The target is a DUF1830 domain-containing protein from Oscillatoriales cyanobacteria, and the sequence used may be just one domain of it. The site is mostly a set of strands, along with nearby loop and helix residues and the C-terminal tail.

Target sequence: MNFANLSNPPSDSLILCSYKNQTSQLQVLRIISTKTGYFERVVFPDQHLLFEAEDQAHLEVYYRLCCDSIEMKQIPCISLKVNEIL

The binder is a nanobody, starting from this sequence: EVQLVESGGGVVQPGGSLRLSCAASGFTISRYMMYWYRQAAGIERELIAAINARGSKVMVDSVKGRFTISRDNSENTMYLQMNSLRAEDTGLYYCARDDGMSVVAVNRSGGDLSWGQGTLVTVSS

Structure prediction before any mutation:
């Protein structure tokens, strides 16, 4: 994975983040990061994940809306930061 | 070759303490995110604590104030200090290493990590 030119991240700082799928649907999580590369995970209902991300990164959450449409929601990873307690 | 060896488990009374060790070989422990998981009988593995390469730590709420994760880079070993043990802390404790692209489950099995063999902790009166 090439680290060049990824949205001019202001600092080389990884943070610990958590995300829980609080819906009854499967979700797909996706992060593109200049430091950790790309990950994509299926997240089951009630599954709680811990991951690292750059403080400027966004978590993409894909889920089915209705009628076979898929919606993507972006969440700033800084808003998912955990400080010592999960 | 990557190896993780847990030790320090045993039988202890409620309120007691144990210190678990995770000796690592084949890699430098301070370069990876490292985890402690536990598994009680009939239950999926659950994440207890994690420490990343920069030394940032997280712990689940159920062990807050009782357990402490740490590492000694000169010995290439991670520790879990367990105080004020309760019967519900009984289980098999595993250390695990992140394999580079980690998204780890907190409340489900962590089957895509590099694992040790586990060390048994029994808290009984």
């Amino acid at each position: 994975m090439n680290f060049a030119n990824l949205s001019n991240p202001p600092s080389d700082s990884l943070i610990l983040c958590s995300y829980k799928n609080q819906t009854s649907q499967l979700q797909v999580l996706r992060i593109i990061s200049t430091k950790t590369g790309y990950f994509e995970r299926v997240v089951f209902p009630d599954q709680h994940l811990l991951f690292e991300a750059e403080d400027q990164a966004h978590l993409e959450v894909y889920y089915r809306l209705c009628c076979d449409s898929i919606e993507m929601k972006q969440i700033p990873c800084i808003s998912l930061k955990v400080n010592e307690i999960l | 070759e990557v190896q993780l060896v847990e030790s320090g488990g045993g039988v202890v009374q409620p309120g007691g303490s144990l210190r678990l060790s995770c000796a690592a070989s084949g890699f430098t422990i301070s370069r990876y995110m490292m985890y402690w998981y536990r598994q009680a009988a009939g239950i999926e593995r659950e994440l207890i604590a994690a420490i990343n390469a920069r030394g940032s730590k997280v712990m689940v709420d159920s062990v807050k104030g009782r357990f402490t994760i740490s590492r000694d880079n000169s010995e290439n070993t991670m520790y879990l200090q367990m105080n004020s043990l309760r019967a519900e802390d009984t289980g098999l404790y595993y250390c695990a290493r992140d394999d580079g692209m980690s998204v780890v489950a907190v409340n489900r099995s962590g089957g895509d990590l590099s694992w040790g063999q586990g060390t048994l902790v029994t808290v009984s009166s």

Numbering runs sequentially along each chain and follows no antibody scheme. All structures and effects on binding here are computed, not measured.

Q: In the binder's CDR2, N52 hydrogen-bonds to target E52. What does N to S at position 52 do?

A: Predicted binding is reduced, so the starting design remains the running best. The model cannot place the variant reliably. Serine may be too short to reach the glutamate as asparagine does.

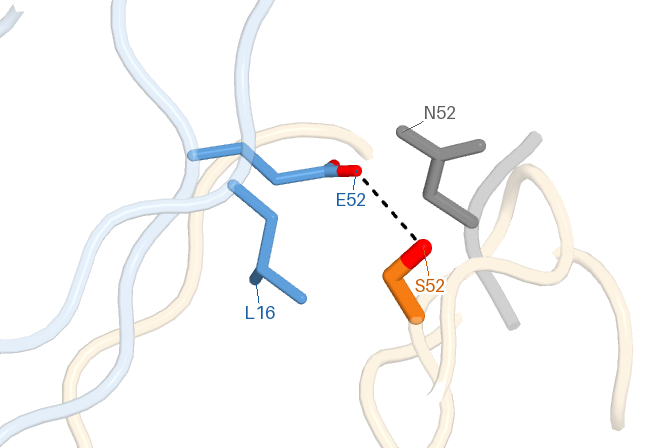
N to S at position 52, with the old side chain gray, the new one orange and target L16 and E52 blue. Only one of the repeated predictions is pictured each time, with dashes for its possible hydrogen bonds; the text counts only contacts that most of the models share.

Q: Binder S56 grazes target L16, S102 grazes target L50, F51 and E52, and R108 rests on target Q47. What follows from S to T at position 56, S to R at position 102 and R to S at position 108?

A: Computed binding goes up, and all three substitutions carry forward in the new running best. T56 sits against target L16, while R102 lies along target E52, making a salt bridge and a backbone hydrogen bond. S108 only brushes target Q47, and binder L47 loses contact with target L50. The charge pair is a plausible contributor, but this design cannot separate the three effects.

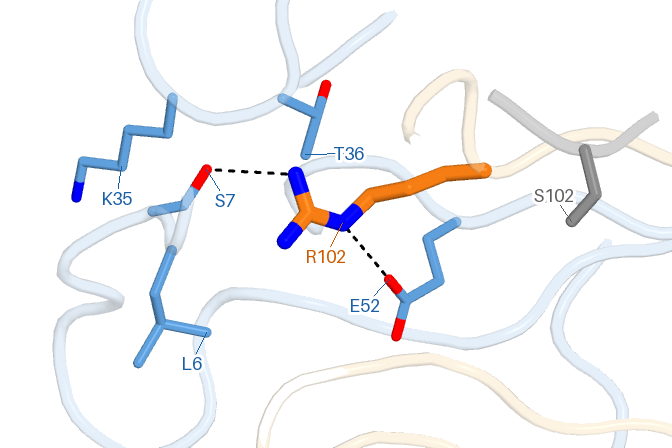
S to R at position 102, with target T36 and E52.

Q: In CDR3, N107 hydrogen-bonds to the backbone of target D46 and H48 and touches target Q47 and H48. How does N to Y at position 107 fare?

A: The design is far less likely to bind, by the model, and has no dependable pose. A bulky ring probably cannot reproduce the small amide's bonds to the target backbone.

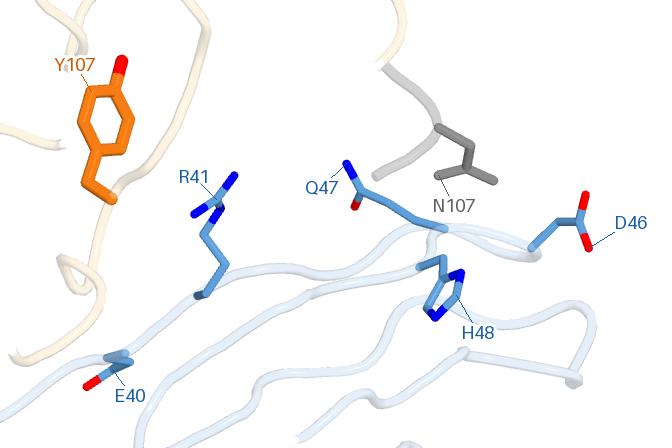
N to Y at position 107, overlaid on the earlier pose beside target D46, Q47 and H48.

Q: R102 in CDR3 meets target E52 through its backbone, its packing and its charge. What happens with R to Y at position 102?

A: Predicted binding is greatly reduced. Tyrosine keeps the backbone bond and leans on target P10 and T36, but this apparently cannot make up for the salt bridge.

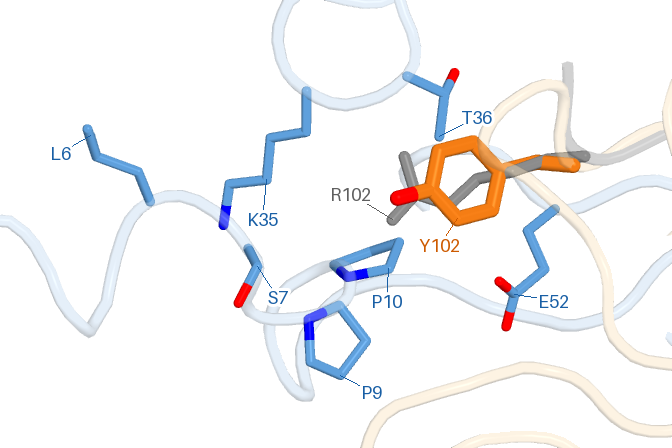
R to Y at position 102, with target P10, T36 and E52.

Q: And if that partner of target E52 becomes aliphatic, with R to L at position 102?

A: Computed binding goes down sharply. The binder shifts, L102 only skims target L50 and F51, and binder V104 stops packing against target L50. Losing the hold on the glutamate may unsettle the neighbouring stretch of CDR3.

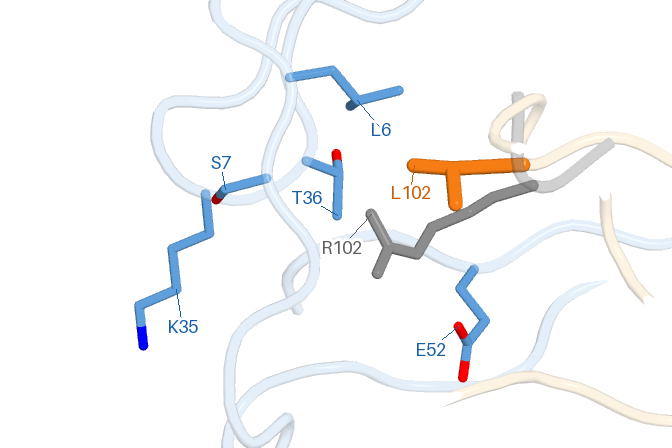
R to L at position 102, near target K35, T36 and E52.

Q: What if the side chain pairing with target E52 is removed altogether, by R to G at position 102?

A: This is predicted to weaken binding severely. Only the backbone bond remains. Tyrosine, leucine and glycine all lack the salt bridge, which suggests that arginine's charge and reach matter here.

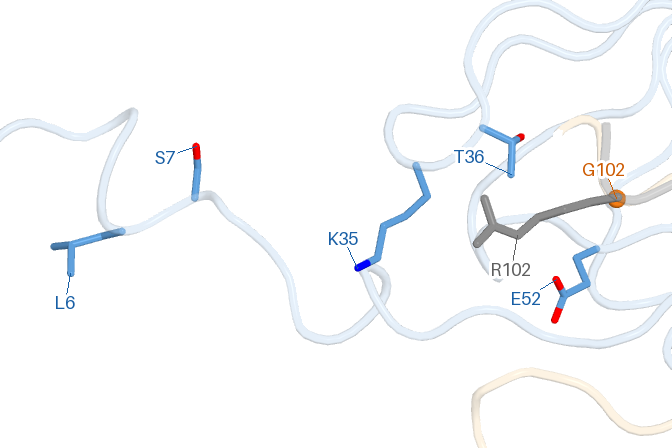
R to G at position 102, beside target T36 and E52.

Q: Binder N52 also hydrogen-bonds to target E52. What is the effect of N to M at position 52?

A: It is predicted to be very damaging, and no reliable complex emerges. Methionine has the length that serine lacks but cannot donate a hydrogen bond, so both results point to a need for a well-placed donor.

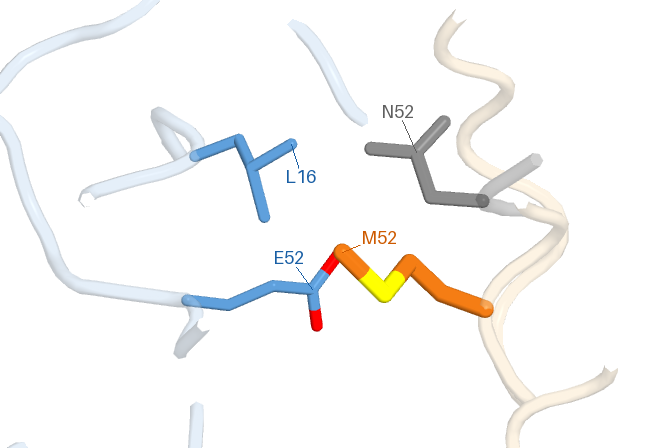
N to M at position 52, with target L16 and E52.

Q: V103 in CDR3 nestles against target F39, L49 and F51. How does V to I at position 103 compare?

A: Predicted binding is essentially unchanged, and valine stays. Isoleucine contacts target F39, R41 and F51, while binder N107 loses its packing against target Q47. This largely hydrophobic patch seems to accept either branched side chain.

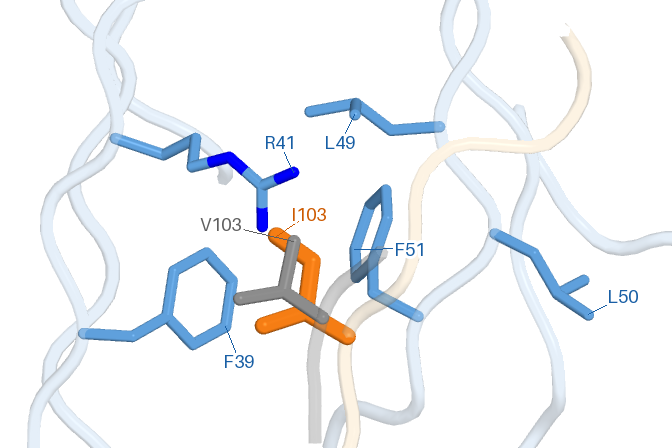
V to I at position 103, among target F39, R41, L49 and F51.

Q: V58 in CDR2 touches target L16, L50, V82, E84 and L86. What comes of V to K at position 58?

A: The substitution is predicted to be tolerated, with no real gain, and is not kept. Lysine retains contact with target L50 and V82. Binder M59 loses its backbone bonds to target E84 and L86, and binder K64 leaves target I85. Other packing may compensate, as binder N52 settles against target L16 and E52, and binder T56 against target V82.

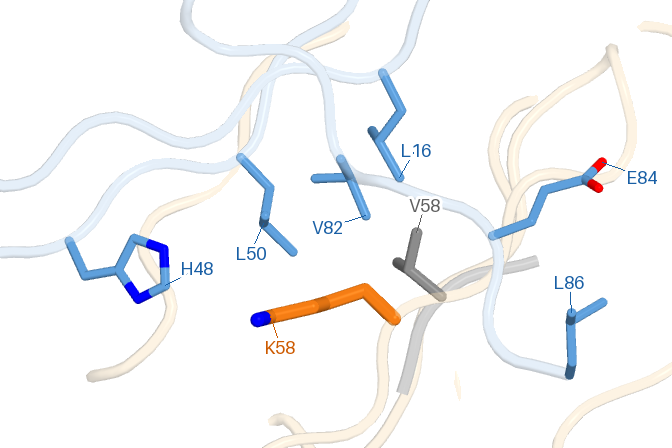
V to K at position 58, with target L50, V82, E84 and L86.

Q: Binder R54 touches target D12 and bonds to the backbone of target L14, R102 pairs with target E52, and V103 sits on the hydrophobic patch. What about R to D at position 54, R to G at position 102 and V to D at position 103 together?

A: Computed binding drops steeply, leaving no trustworthy pose. The glycine is already very damaging alone in the predictions, so the aspartates' share cannot be read from this design.

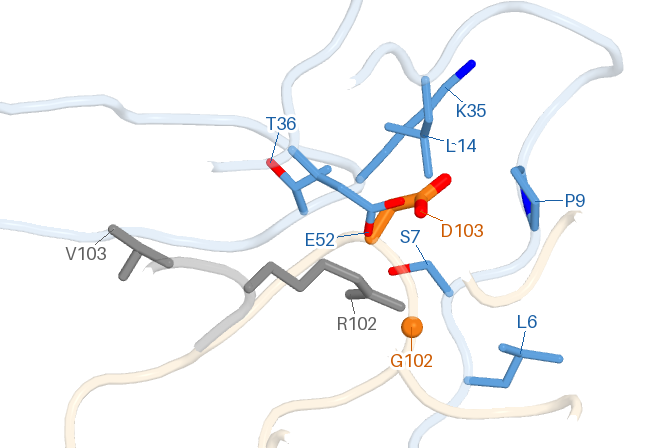
R to G at position 102 and V to D at position 103, overlaid on the earlier pose near target T36 and E52.

Q: T28 in CDR1 has no consistent contact with the target. What does T to L at position 28 do?

A: Computed binding stays about level, and threonine is retained. Leucine finds no lasting partner either, probably because the position lies outside the main interface. Binder N107 loses its packing against target Q47 at no evident cost.

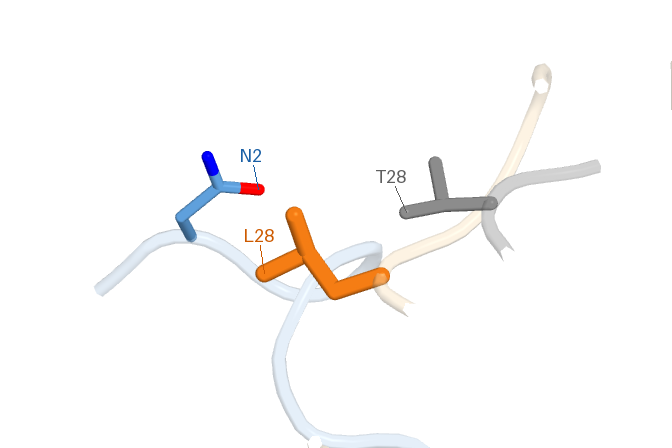
T to L at position 28, with target N2.

Q: Binder A50 and K57 lightly touch target L50 and E84, respectively. Binder V106 shares a backbone bond with target H48 and contacts target H48, L50 and L86. How does a design with A to Y at position 50, K to A at position 57 and V to Y at position 106 fare?

A: By the model, it is much less likely to bind, and its placement is uncertain. Two large rings may crowd the area around target L50, though no single substitution can be blamed.

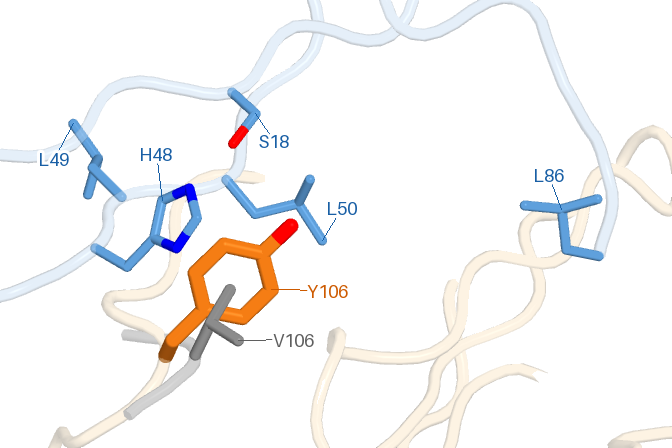
V to Y at position 106, with target H48, L50 and L86.

Q: What does V to D at position 103 do alone, where valine meets target F39, L49 and F51?

A: Predicted binding is strongly reduced, with no settled pose. Since isoleucine is tolerated, the likely cause is the cost of burying a charge against nonpolar side chains.

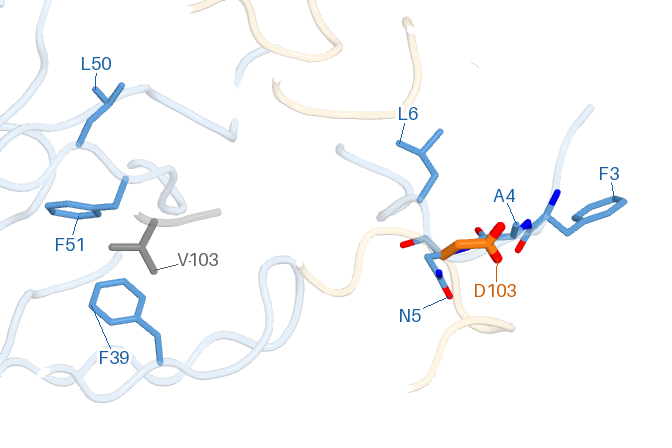
V to D at position 103, overlaid on the earlier pose beside target F39 and F51.

Q: Binder A50 grazes target L50, R54 engages target D12 and L14, and V106 lies against target H48, L50 and L86. What follows from A to I at position 50, R to N at position 54 and V to T at position 106?

A: Together they leave predicted binding about the same, and the running best stands. I50 packs against target L50, and N54 preserves the arginine's contacts. T106 keeps the backbone bond and adds hydrogen bonds to target H48, but loses target L86. Binder N52 gains packing against target L16 and E52, whereas binder M33 loses target L16, and binder V58 loses target E84 and L86. The gains and losses may cancel.

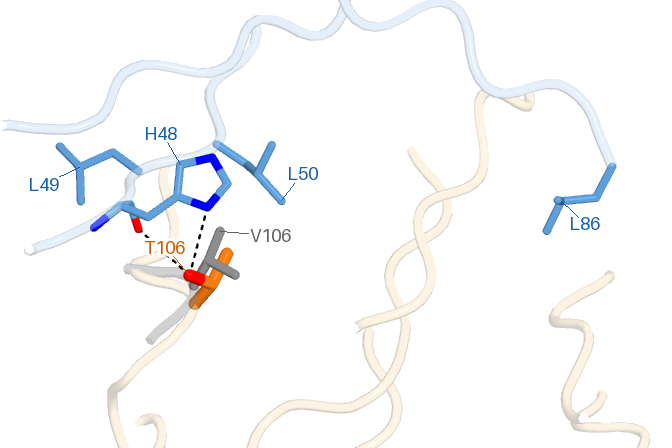
V to T at position 106, beside target H48, L50 and L86.

Q: Binder N52 bonds to target E52, M101 has no stable contact in the running best, and V103 rests on the hydrophobic patch. What happens with N to S at position 52, M to P at position 101 and V to D at position 103?

A: The combination is predicted to weaken binding greatly and gives no credible pose. The serine and the aspartate each lower computed binding alone, so proline's effect remains unknown.

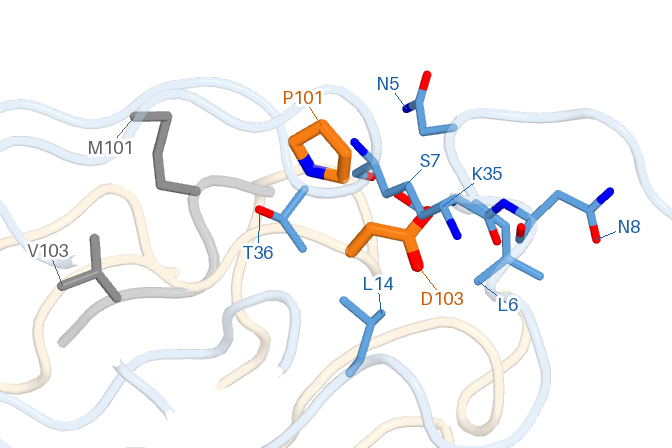
M to P at position 101 and V to D at position 103, overlaid on the earlier pose near target L6, K35 and T36.

Q: A105 in CDR3 rests against target Q47. What is the effect of A to Y at position 105?

A: Predicted binding is greatly improved, and this design becomes the running best. Tyrosine keeps the contact with target Q47, extends to target R41 and L49, and hydrogen-bonds to the backbone of target V42. Binder N52 also gains contact with target L16. The ring probably covers surface that alanine cannot reach, with its hydroxyl anchoring the far end.

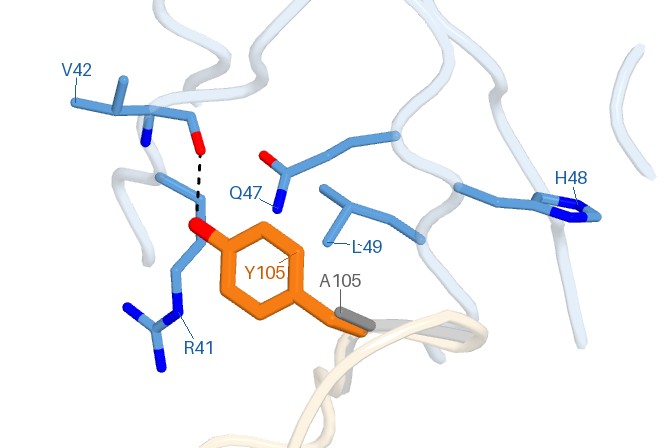
A to Y at position 105, with target R41, V42, Q47 and L49.

The best design overall carries T56, R102, Y105 and S108. It has a confidently modelled interface and is predicted to bind far better than the start.

Its sequence is: EVQLVESGGGVVQPGGSLRLSCAASGFTISRYMMYWYRQAAGIERELIAAINARGTKVMVDSVKGRFTISRDNSENTMYLQMNSLRAEDTGLYYCARDDGMRVVYVNSSGGDLSWGQGTLVTVSS

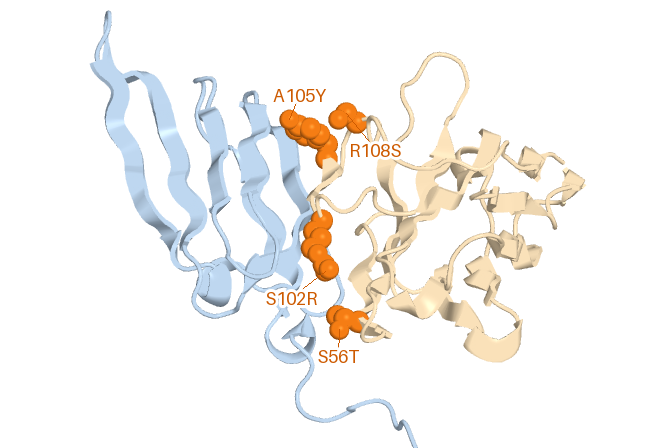
The whole final complex, with the target pale blue, the binder pale orange and side chains that differ from the start as orange spheres.

Q: What does this target want from a binder?

A: The predictions favor a CDR3 that runs along a target strand, with the backbones of binder positions 102, 104 and 106 bonded to target E52, L50 and H48. On that frame, they favor arginine at 102 to pair with target E52, valine or isoleucine at 103 against target F39 and F51, and tyrosine at 105 to reach target R41, V42 and L49. Asparagine suits position 107, facing the backbone of target D46 and H48, and position 52, facing target E52.

Binder M33, T56 and V58 add packing around target L16, while M59 and K64 meet the target's tail, where some rearrangement appears tolerable. The predictions argue against removing the positive charge at 102, putting an acid at 103 or replacing either asparagine and, less certainly, against large rings at both 50 and 106.